# Minibinder variants against ribosomal silencing factor RsfS from Spirochaetaceae

Target sequence: MENVVINDVLTLAKEIEGLKGSNTLALNLMEHCSWTSYFIITTCSSNAHLKGVVNEIRGKIHSMGYSIKQNRKNTGDSNWVLLDCGDFIIHLMNDELREYYNLEELWKDSEVVYSSSSNVS

Starting binder sequence: SLSEEELFELLPNLFRKIIINMEILYKKASEPNPDKKEVKKTIKEIEKLLKEYKKIAKKVEEKKEDVENVTDILKTLFNRSLDFVKSQ

In silico complex, binder last:
């Protein structure tokens, strides 16, 4: 059966790479948690870069038919932004915070559906 | 009092513990006949760890705004875990 969500996740990961997000990774979390089915992590080079990527992909997410569940805080104000799209979650981080919390190590046993270092899986 | 190095090392470890316990909560709540007592214990453990994370995050000077903001990220994820439990 066709998986529309995975295709949308792959499209967003490629869009983020086109916006110069680096070390972009997408994981299948369906066996690990209730929050989401997929998880995208990318590294942005600055707070300004992170804000720019967030602004660009918000429009893309909406055009794909997803809504972003917002908390009370402005999502573009920090060096780690979480975009909760329901069926997937996007983490945009600077390099220091990504290494410090080491998110990808937590789910290293999960299926990798996209990796910037290997697009031909 | 703890050194800056010791505080720095505590936050990622607490973050990982919190995420792991959310995964445990998901698995326990997904069982066909969930043990309500065990589900409640796991929720309380996550709440305890979140309080500890928040307390230590206020003491960390390096990346202070960023590490304090992670509390909101963790609460967002925890709220989704609680919504799942409620739907069971």
């Amino acid at each position: 059966m066709e998986n529309v969500v995975i295709n949308d996740v792959l499209t967003l990961a490629k869009e983020i790479e086109g916006l110069k997000g680096s070390n972009t990774l997408a994981l299948n979390l369906m066996e690990h948690c209730s929050w989401t089915s997929y998880f995208i992590i990318t590294t942005c080079s600055s707070n300004a870069h992170l804000k720019g990527v967030v602004n660009e992909i918000r429009g893309k997410i909406h055009s794909m038919g997803y809504s972003i569940k917002q908390n009370r805080k402005n999502t573009g104000d920090s060096n780690w932004v979480l975009l909760d799209c329901g069926d997937f979650i996007i983490h945009l981080m600077n390099d220091e915070l990504r290494e410090y919390y080491n998110l990808e190590e937590l789910w290293k046993d999960s299926e990798v559906v996209y990796s910037s270092s290997s697009n031909v899986s | 009092s703890l050194s800056e190095e010791e505080l720095f090392e505590l936050l990622p470890n607490l973050f990982r513990k919190i995420i792991i316990n959310m995964e445990i909560l998901y698995k326990k709540a997904s069982e066909p006949n969930p043990d309500k007592k065990e589900v409640k214990k796991t929720i309380k453990e996550i709440e305890k760890l979140l309080k500890e994370y928040k307390k230590i995050a206020k003491k960390v000077e390096e990346k202070k705004e960023d590490v304090e903001n992670v509390t909101d990220i963790l609460k967002t994820l925890f709220n989704r875990s609680l919504d799942f439990v409620k739907s069971q």

All structures, and all judgments of whether a change strengthened, weakened or preserved binding, were computed rather than measured.

Variant 1. D66E made predicted binding weaker than in the starting design. On the binder's third helix, D66 had hydrogen-bonded to target N79 and packed against both N79 and L97. Glutamate, one carbon longer, lost those contacts and brought its negative charge near target E96, which also lost its contact with binder K63. The shorter aspartate probably suited this spot because it met N79 while staying clear of the like charge. The change was dropped.

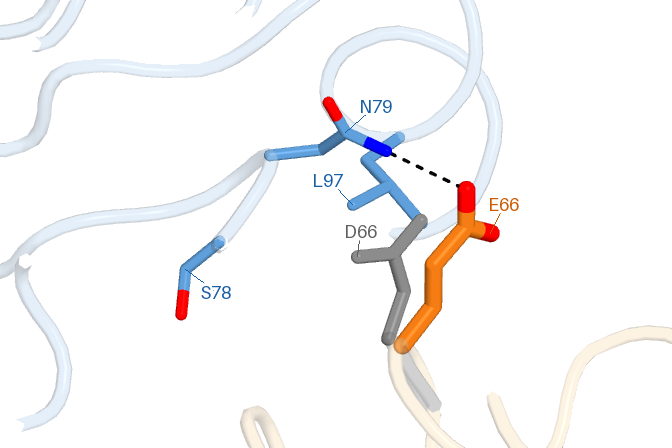
D66E near target S78, N79 and L97, with the old side chain in gray, the new one in orange and the target's residues in blue. Here and below, any dashes link polar atoms that lie close in one sampled model; a bond that most other predictions lack is treated as absent in the text.

Variant 2. E23Q left predicted binding about the same. E23, on the binder's first helix, had rested against target H32 and hydrogen-bonded to it. The neutral glutamine bonded to the backbone of target L106 instead. Trading one polar partner for another may explain the even result, which suggested that the charge was not essential here. The starting design remained the best design so far.

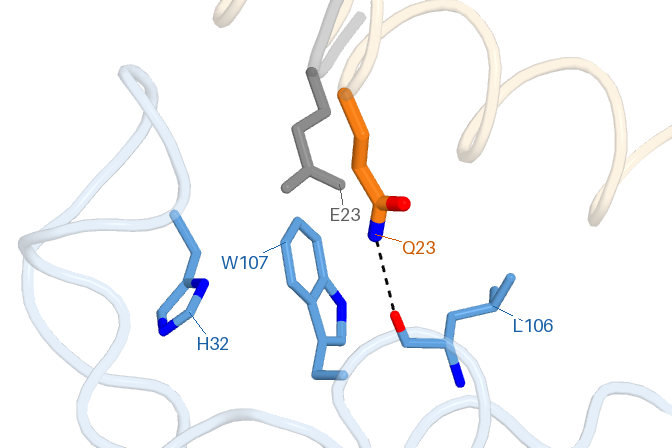
E23Q with target H32, L106 and W107.

Variant 3. L77M came out far behind in the prediction. In the starting design, L77 on the third helix packed against target W35 and hydrogen-bonded to it through its own backbone. With the longer, more flexible methionine, the binder could not be placed reliably on the target. There were therefore no trustworthy new contacts to explain why so mild a substitution cost so much, and leucine stayed.

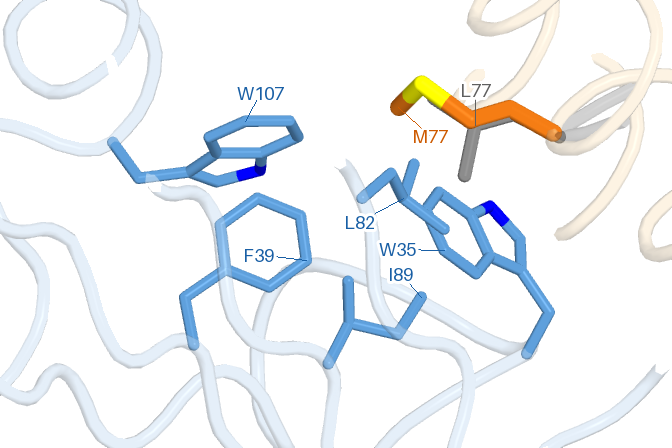
L77M with target W35, F39, L82, I89 and W107.

Variant 4. With P12T, predicted binding was weaker. P12 on the first helix had packed against target Y100. Threonine touched both Y100 and Y101, but the hydrogen bond from the backbone of binder F8 to Y100 disappeared. Proline constrains the local backbone and may have held this part of the helix in a shape that suited Y100, so it was retained.

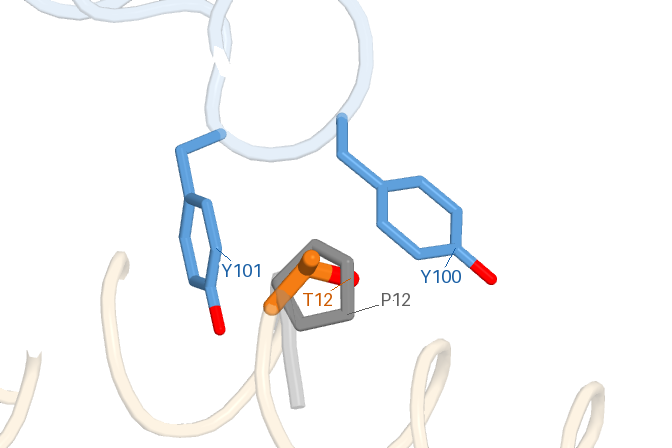
P12T beside target Y100 and Y101.

Variant 5. F15K + L77Y fell far behind the best design so far in the prediction. Binder F15 had sat on the first helix among target W80, Y101, L103 and L106, while binder L77 lay against target W35. The variant yielded no dependable model of the complex. Putting a charged lysine in a hydrophobic pocket is usually costly, and tyrosine is much bulkier than leucine, so either change could have been responsible. Neither was kept.

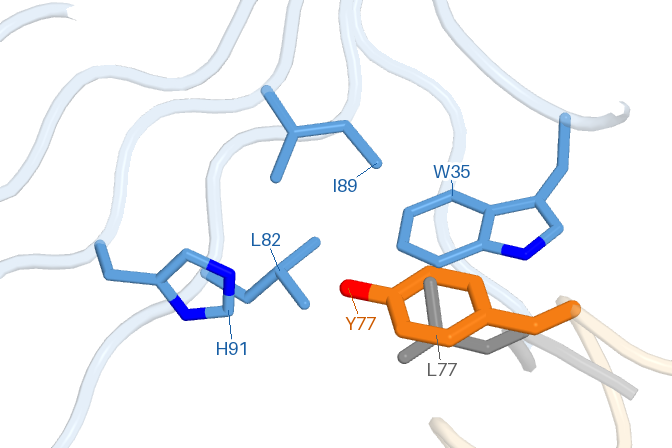
L77Y with target W35, L82, I89 and H91.

Variant 6. F8A weakened predicted binding. Near the start of the first helix, F8 had laid its ring against target Y100 and also made a backbone hydrogen bond to it. Alanine preserved that bond, which needs no side chain, but was too small to pack on the tyrosine. Binder E65 also came near the like-charged target D77. The lost ring contact was the likeliest cause, and the change was discarded.

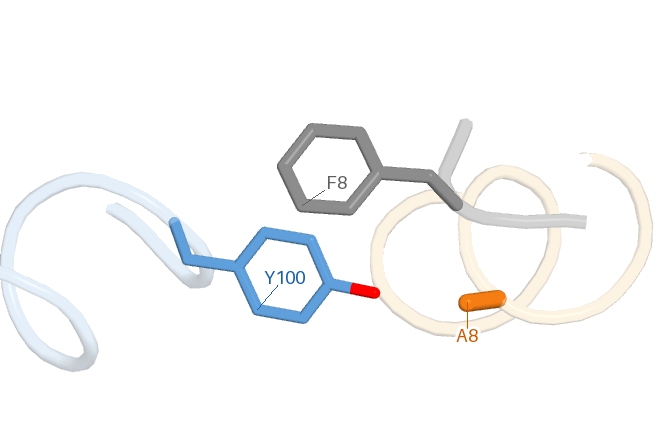
F8A beside target Y100.

Variant 7. F8W also came out behind in the prediction. Tryptophan kept the packing and the backbone bond to target Y100, added a side-chain hydrogen bond to it and reached target L97. New contacts formed along the first helix too, but binder K63 lost target E96, binder D66 lost L97, and binder S81 lost its hydrogen bond to target W35. The larger ring system may have shifted the binder, helping one helix at the expense of the other. Phenylalanine stayed in place.

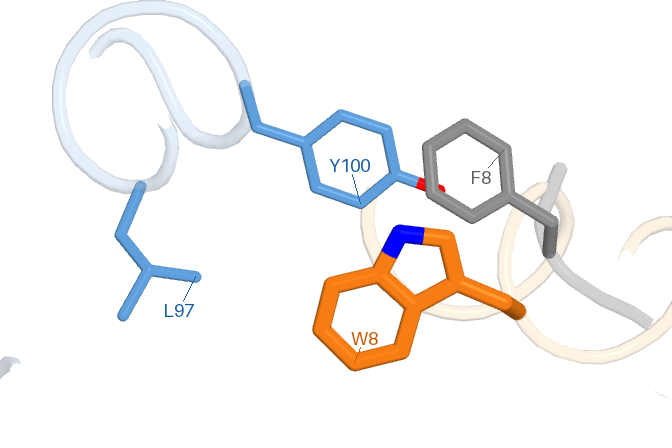
F8W with target L97 and Y100, shown with the old binder laid onto the new pose.

Variant 8. For R16L + E23P, predicted binding was much weaker. Both positions lay on the first helix, where R16 had packed against target L106 and E23 had bonded to target H32. No credible bound arrangement emerged for the variant. A proline well inside a helix removes a backbone hydrogen bond and tends to kink it, which made E23P a plausible cause, although its effect could not be separated from that of R16L. Both were dropped.

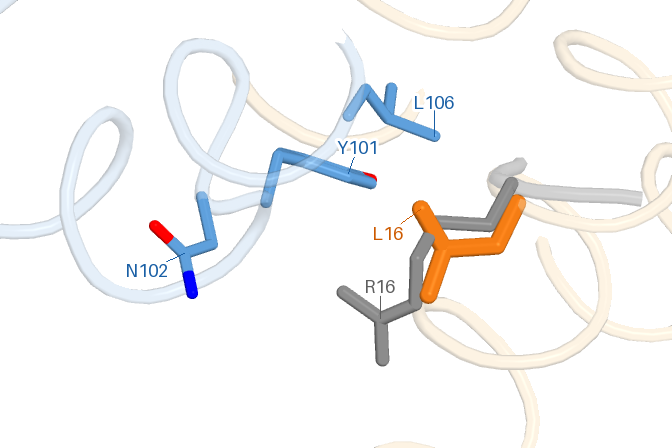
R16L with target Y101, N102 and L106, shown with the variant laid onto the earlier design's pose.

Variant 9. R80K made predicted binding stronger. On the third helix, R80 had formed a salt bridge with target D84 and hydrogen bonds to the backbone of target W35 and G86, but it also lay close to the positively charged target K69. Lysine kept the salt bridge and the W35 bond, gave up G86, packed against target I89 and was clear of K69 in this model. Elsewhere, binder E23 gained a hydrogen bond to target W107. The slimmer side chain probably fitted better between W35 and I89 while still supplying the charge for D84. This became the best design so far.

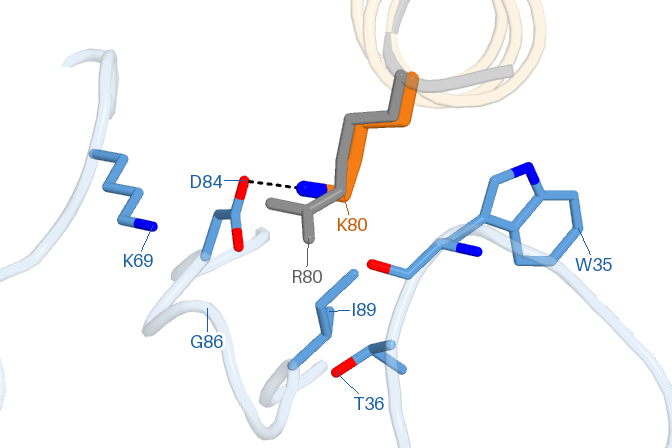
R80K with target W35, T36, K69, D84, G86 and I89.

Variant 10. L11Y came out behind the R80K design in the prediction. L11, on the first helix, had only grazed target Y100 and Y101. Tyrosine packed against Y100, but binder F15 lost contact with target L106, and binder E23 switched its hydrogen bond from target W107 to H32. The extra bulk may have nudged the helix away from the hydrophobic pocket, costing more than the new contact was worth. It was not carried forward.

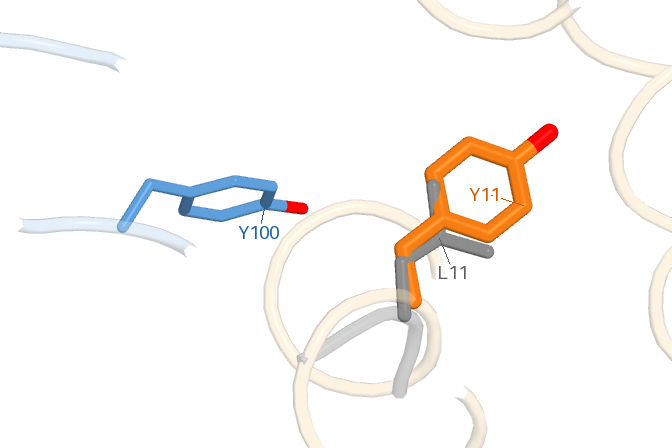
L11Y beside target Y100.

Variant 11. F15Y + S81I gave much weaker predicted binding. The tyrosine still touched target W80, Y101 and L103, but no longer L106. On the third helix, isoleucine replaced the serine's hydrogen bond to target W35 with simple packing, and binder I19, M22 and L77 all lost interactions with that tryptophan. A hydroxyl may have been unwelcome in the pocket, or the branched isoleucine may have crowded W35. The pairing left both explanations open, and neither change was kept.

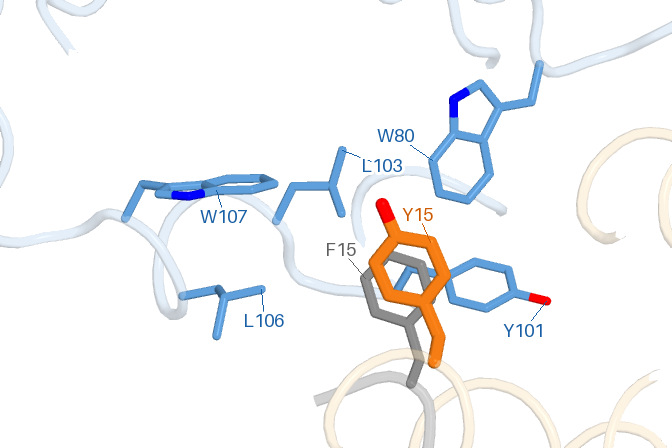
F15Y among target W80, Y101, L103, L106 and W107.

Variant 12. The prediction put Y26M + L77A far behind. Y26, on the first helix, had packed along the target loop of H32, C33 and S34 and hydrogen-bonded to the backbone of target M30. Methionine kept the packing without the bond. Alanine at binder position 77 still touched target W35, but the backbone bond was gone, as were the bond from binder S81 to W35 and the contact of binder K80 with target I89. Shrinking the leucine may have loosened this region, though the cost could not be assigned to either change alone. Both were discarded.

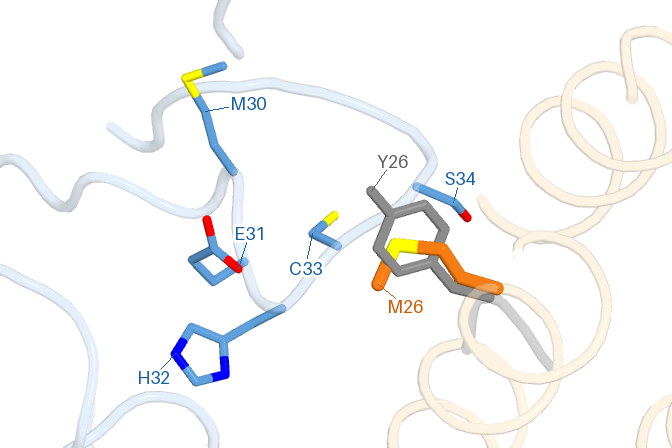
Y26M along target M30, E31, H32, C33 and S34.

Variant 13. With Y26D, predicted binding was stronger. Aspartate gave up the tyrosine's contacts with target M30 and H32, but stayed against C33 and S34 and hydrogen-bonded to both the side chain and the backbone of S34. A short carboxylate is well suited to accepting bonds from a serine hydroxyl and a loop backbone. That gain apparently outweighed the loss of packing between binder I19 and target W35, and of the hydrogen bonds from binder L77 and S81 to W35. The best design so far now carried Y26D + R80K.

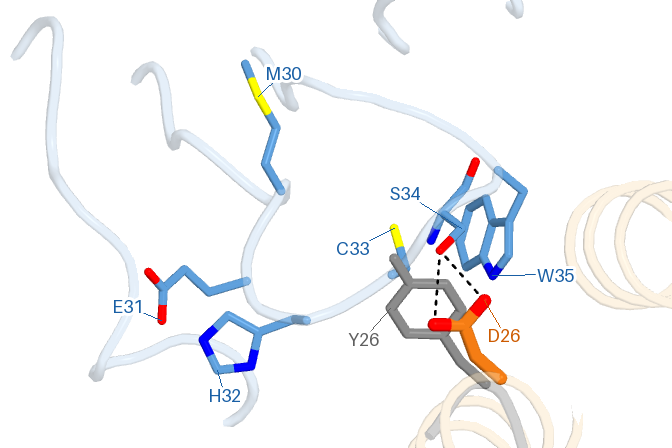
Y26D with target M30, E31, H32, C33, S34 and W35.

Variant 14. L77M, made on this new background, came out about level in the prediction. Leucine had been packing against target W35 and L82. Methionine kept W35 and lost L82, which binder T76 picked up. The same change had been very costly in variant 3, so its effect seemed to depend on the rest of the binder, although the contacts did not show why. With nothing gained, leucine was retained.

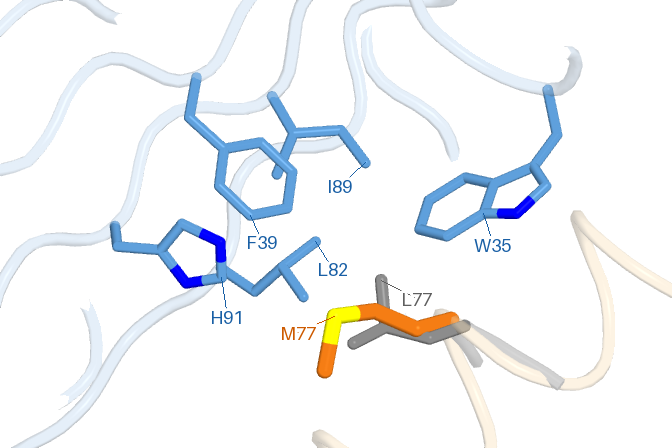
L77M with target W35, F39, L82, I89 and H91.

Variant 15. F15W + F84L left predicted binding much weaker. Tryptophan touched the same target residues as F15 had, namely W80, Y101, L103 and L106. On the third helix, leucine kept the contact of F84 with target S34 and added one with W35. Binder E23 moved from target W107 to H32. These contacts did not explain so large a drop. The pocket may have been too tight for tryptophan, or the ring at position 84 may have mattered, and both phenylalanines stayed.

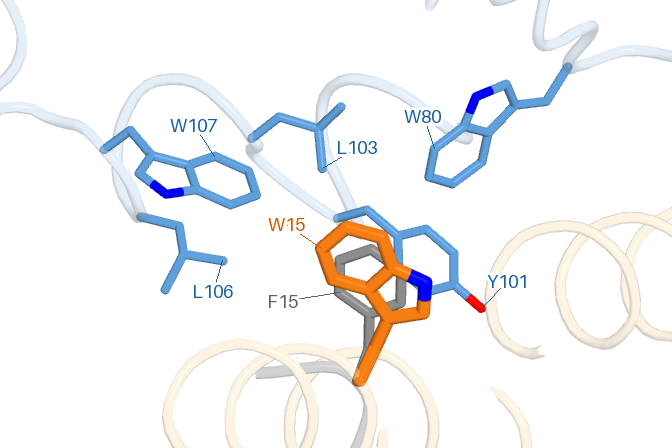
F15W among target W80, Y101, L103, L106 and W107.

Variant 16. D26Y + T76D came out far behind in the prediction. The restored tyrosine regained target M30 and H32 but forfeited the hydrogen bonds to S34. On the third helix, T76 had only brushed target L82. Aspartate there formed a salt bridge with target R72, while binder L77 lost target L82 and binder K80 lost target I89. Undoing Y26D probably accounted for part of the drop, and the new charge may have added to it by drawing the helix off its hydrophobic contacts. Neither change was kept.

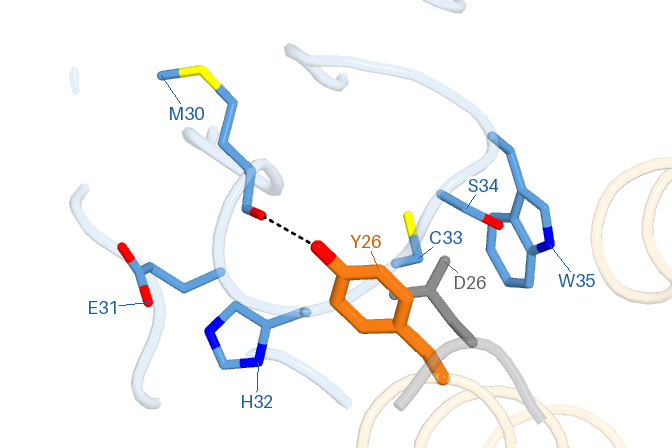
D26Y with target M30, E31, H32, C33, S34 and W35.

Variant 17. F8Y + Y53F strengthened predicted binding. Y8 kept both the packing and the backbone bond to target Y100, with a ring close in size to phenylalanine's. On the binder's second helix, F53 lacked the hydroxyl that had bonded to target Y101 and made only glancing contact with it. Binder P12 gained packing on Y101, and binder T76 on target L82. Losing the hydroxyl may have let Y101 settle against the first helix, but neither change was tried alone, so the credit belonged to the pair. Both were carried forward.

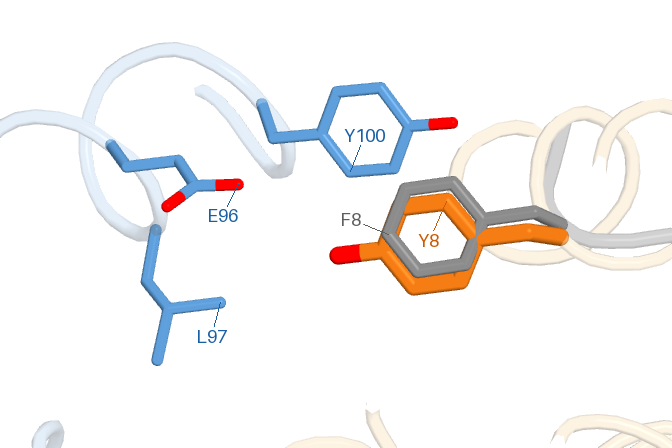
F8Y with target E96, L97 and Y100.

The best design overall was variant 17, which carried F8Y + Y26D + Y53F + R80K. It came out far ahead of the starting design in the prediction, and its interface was modelled with confidence.

Final binder sequence: SLSEEELYELLPNLFRKIIINMEILDKKASEPNPDKKEVKKTIKEIEKLLKEFKKIAKKVEEKKEDVENVTDILKTLFNKSLDFVKSQ

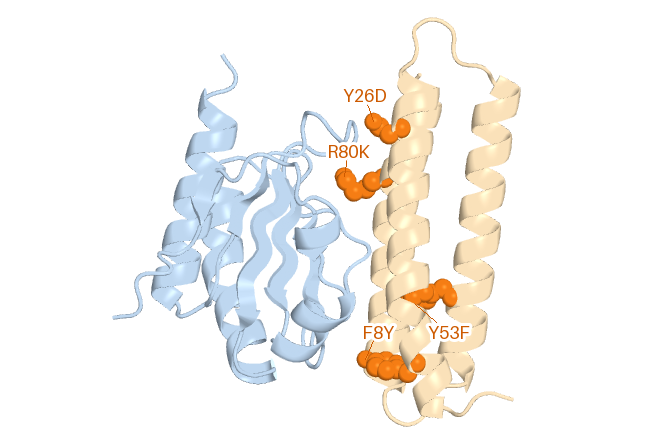
The whole final complex, with the target in pale blue, the binder in pale orange and the side chains that differ from the start as orange spheres.

The predictions favored a binder whose first and third helices covered the target's hydrophobic surface with closely fitting side chains. Binder F15 occupied the pocket of target W80, Y101, L103 and L106, and every replacement fared badly, though always alongside another change. Binder I19 lay against target L106 and W107, binder V70 and I73 against target W80, and binder M22 and L77 against target W35. Leucine was the safest choice at position 77, where methionine was tolerated in only one background. Target Y100 was best served by proline at binder position 12 and a single aromatic ring at position 8, either phenylalanine or, together with F53, tyrosine.

Around this core, the predictions favored precisely sized polar groups: aspartate at binder position 26 for target S34, aspartate at 66 for target N79, and lysine at 80 for target D84. That lysine lay near target K69 in the final model, so its advantage may have owed more to fit than to relief of repulsion. Position 23 accepted glutamate or glutamine. The things to avoid were a longer acid at 66 reaching toward target E96, extra bulk at 8 or 11, loss of the ring at 8 and, less certainly, a charge at 15 or 76 or a proline at 23. New contacts often failed to improve predicted binding when established ones were lost elsewhere.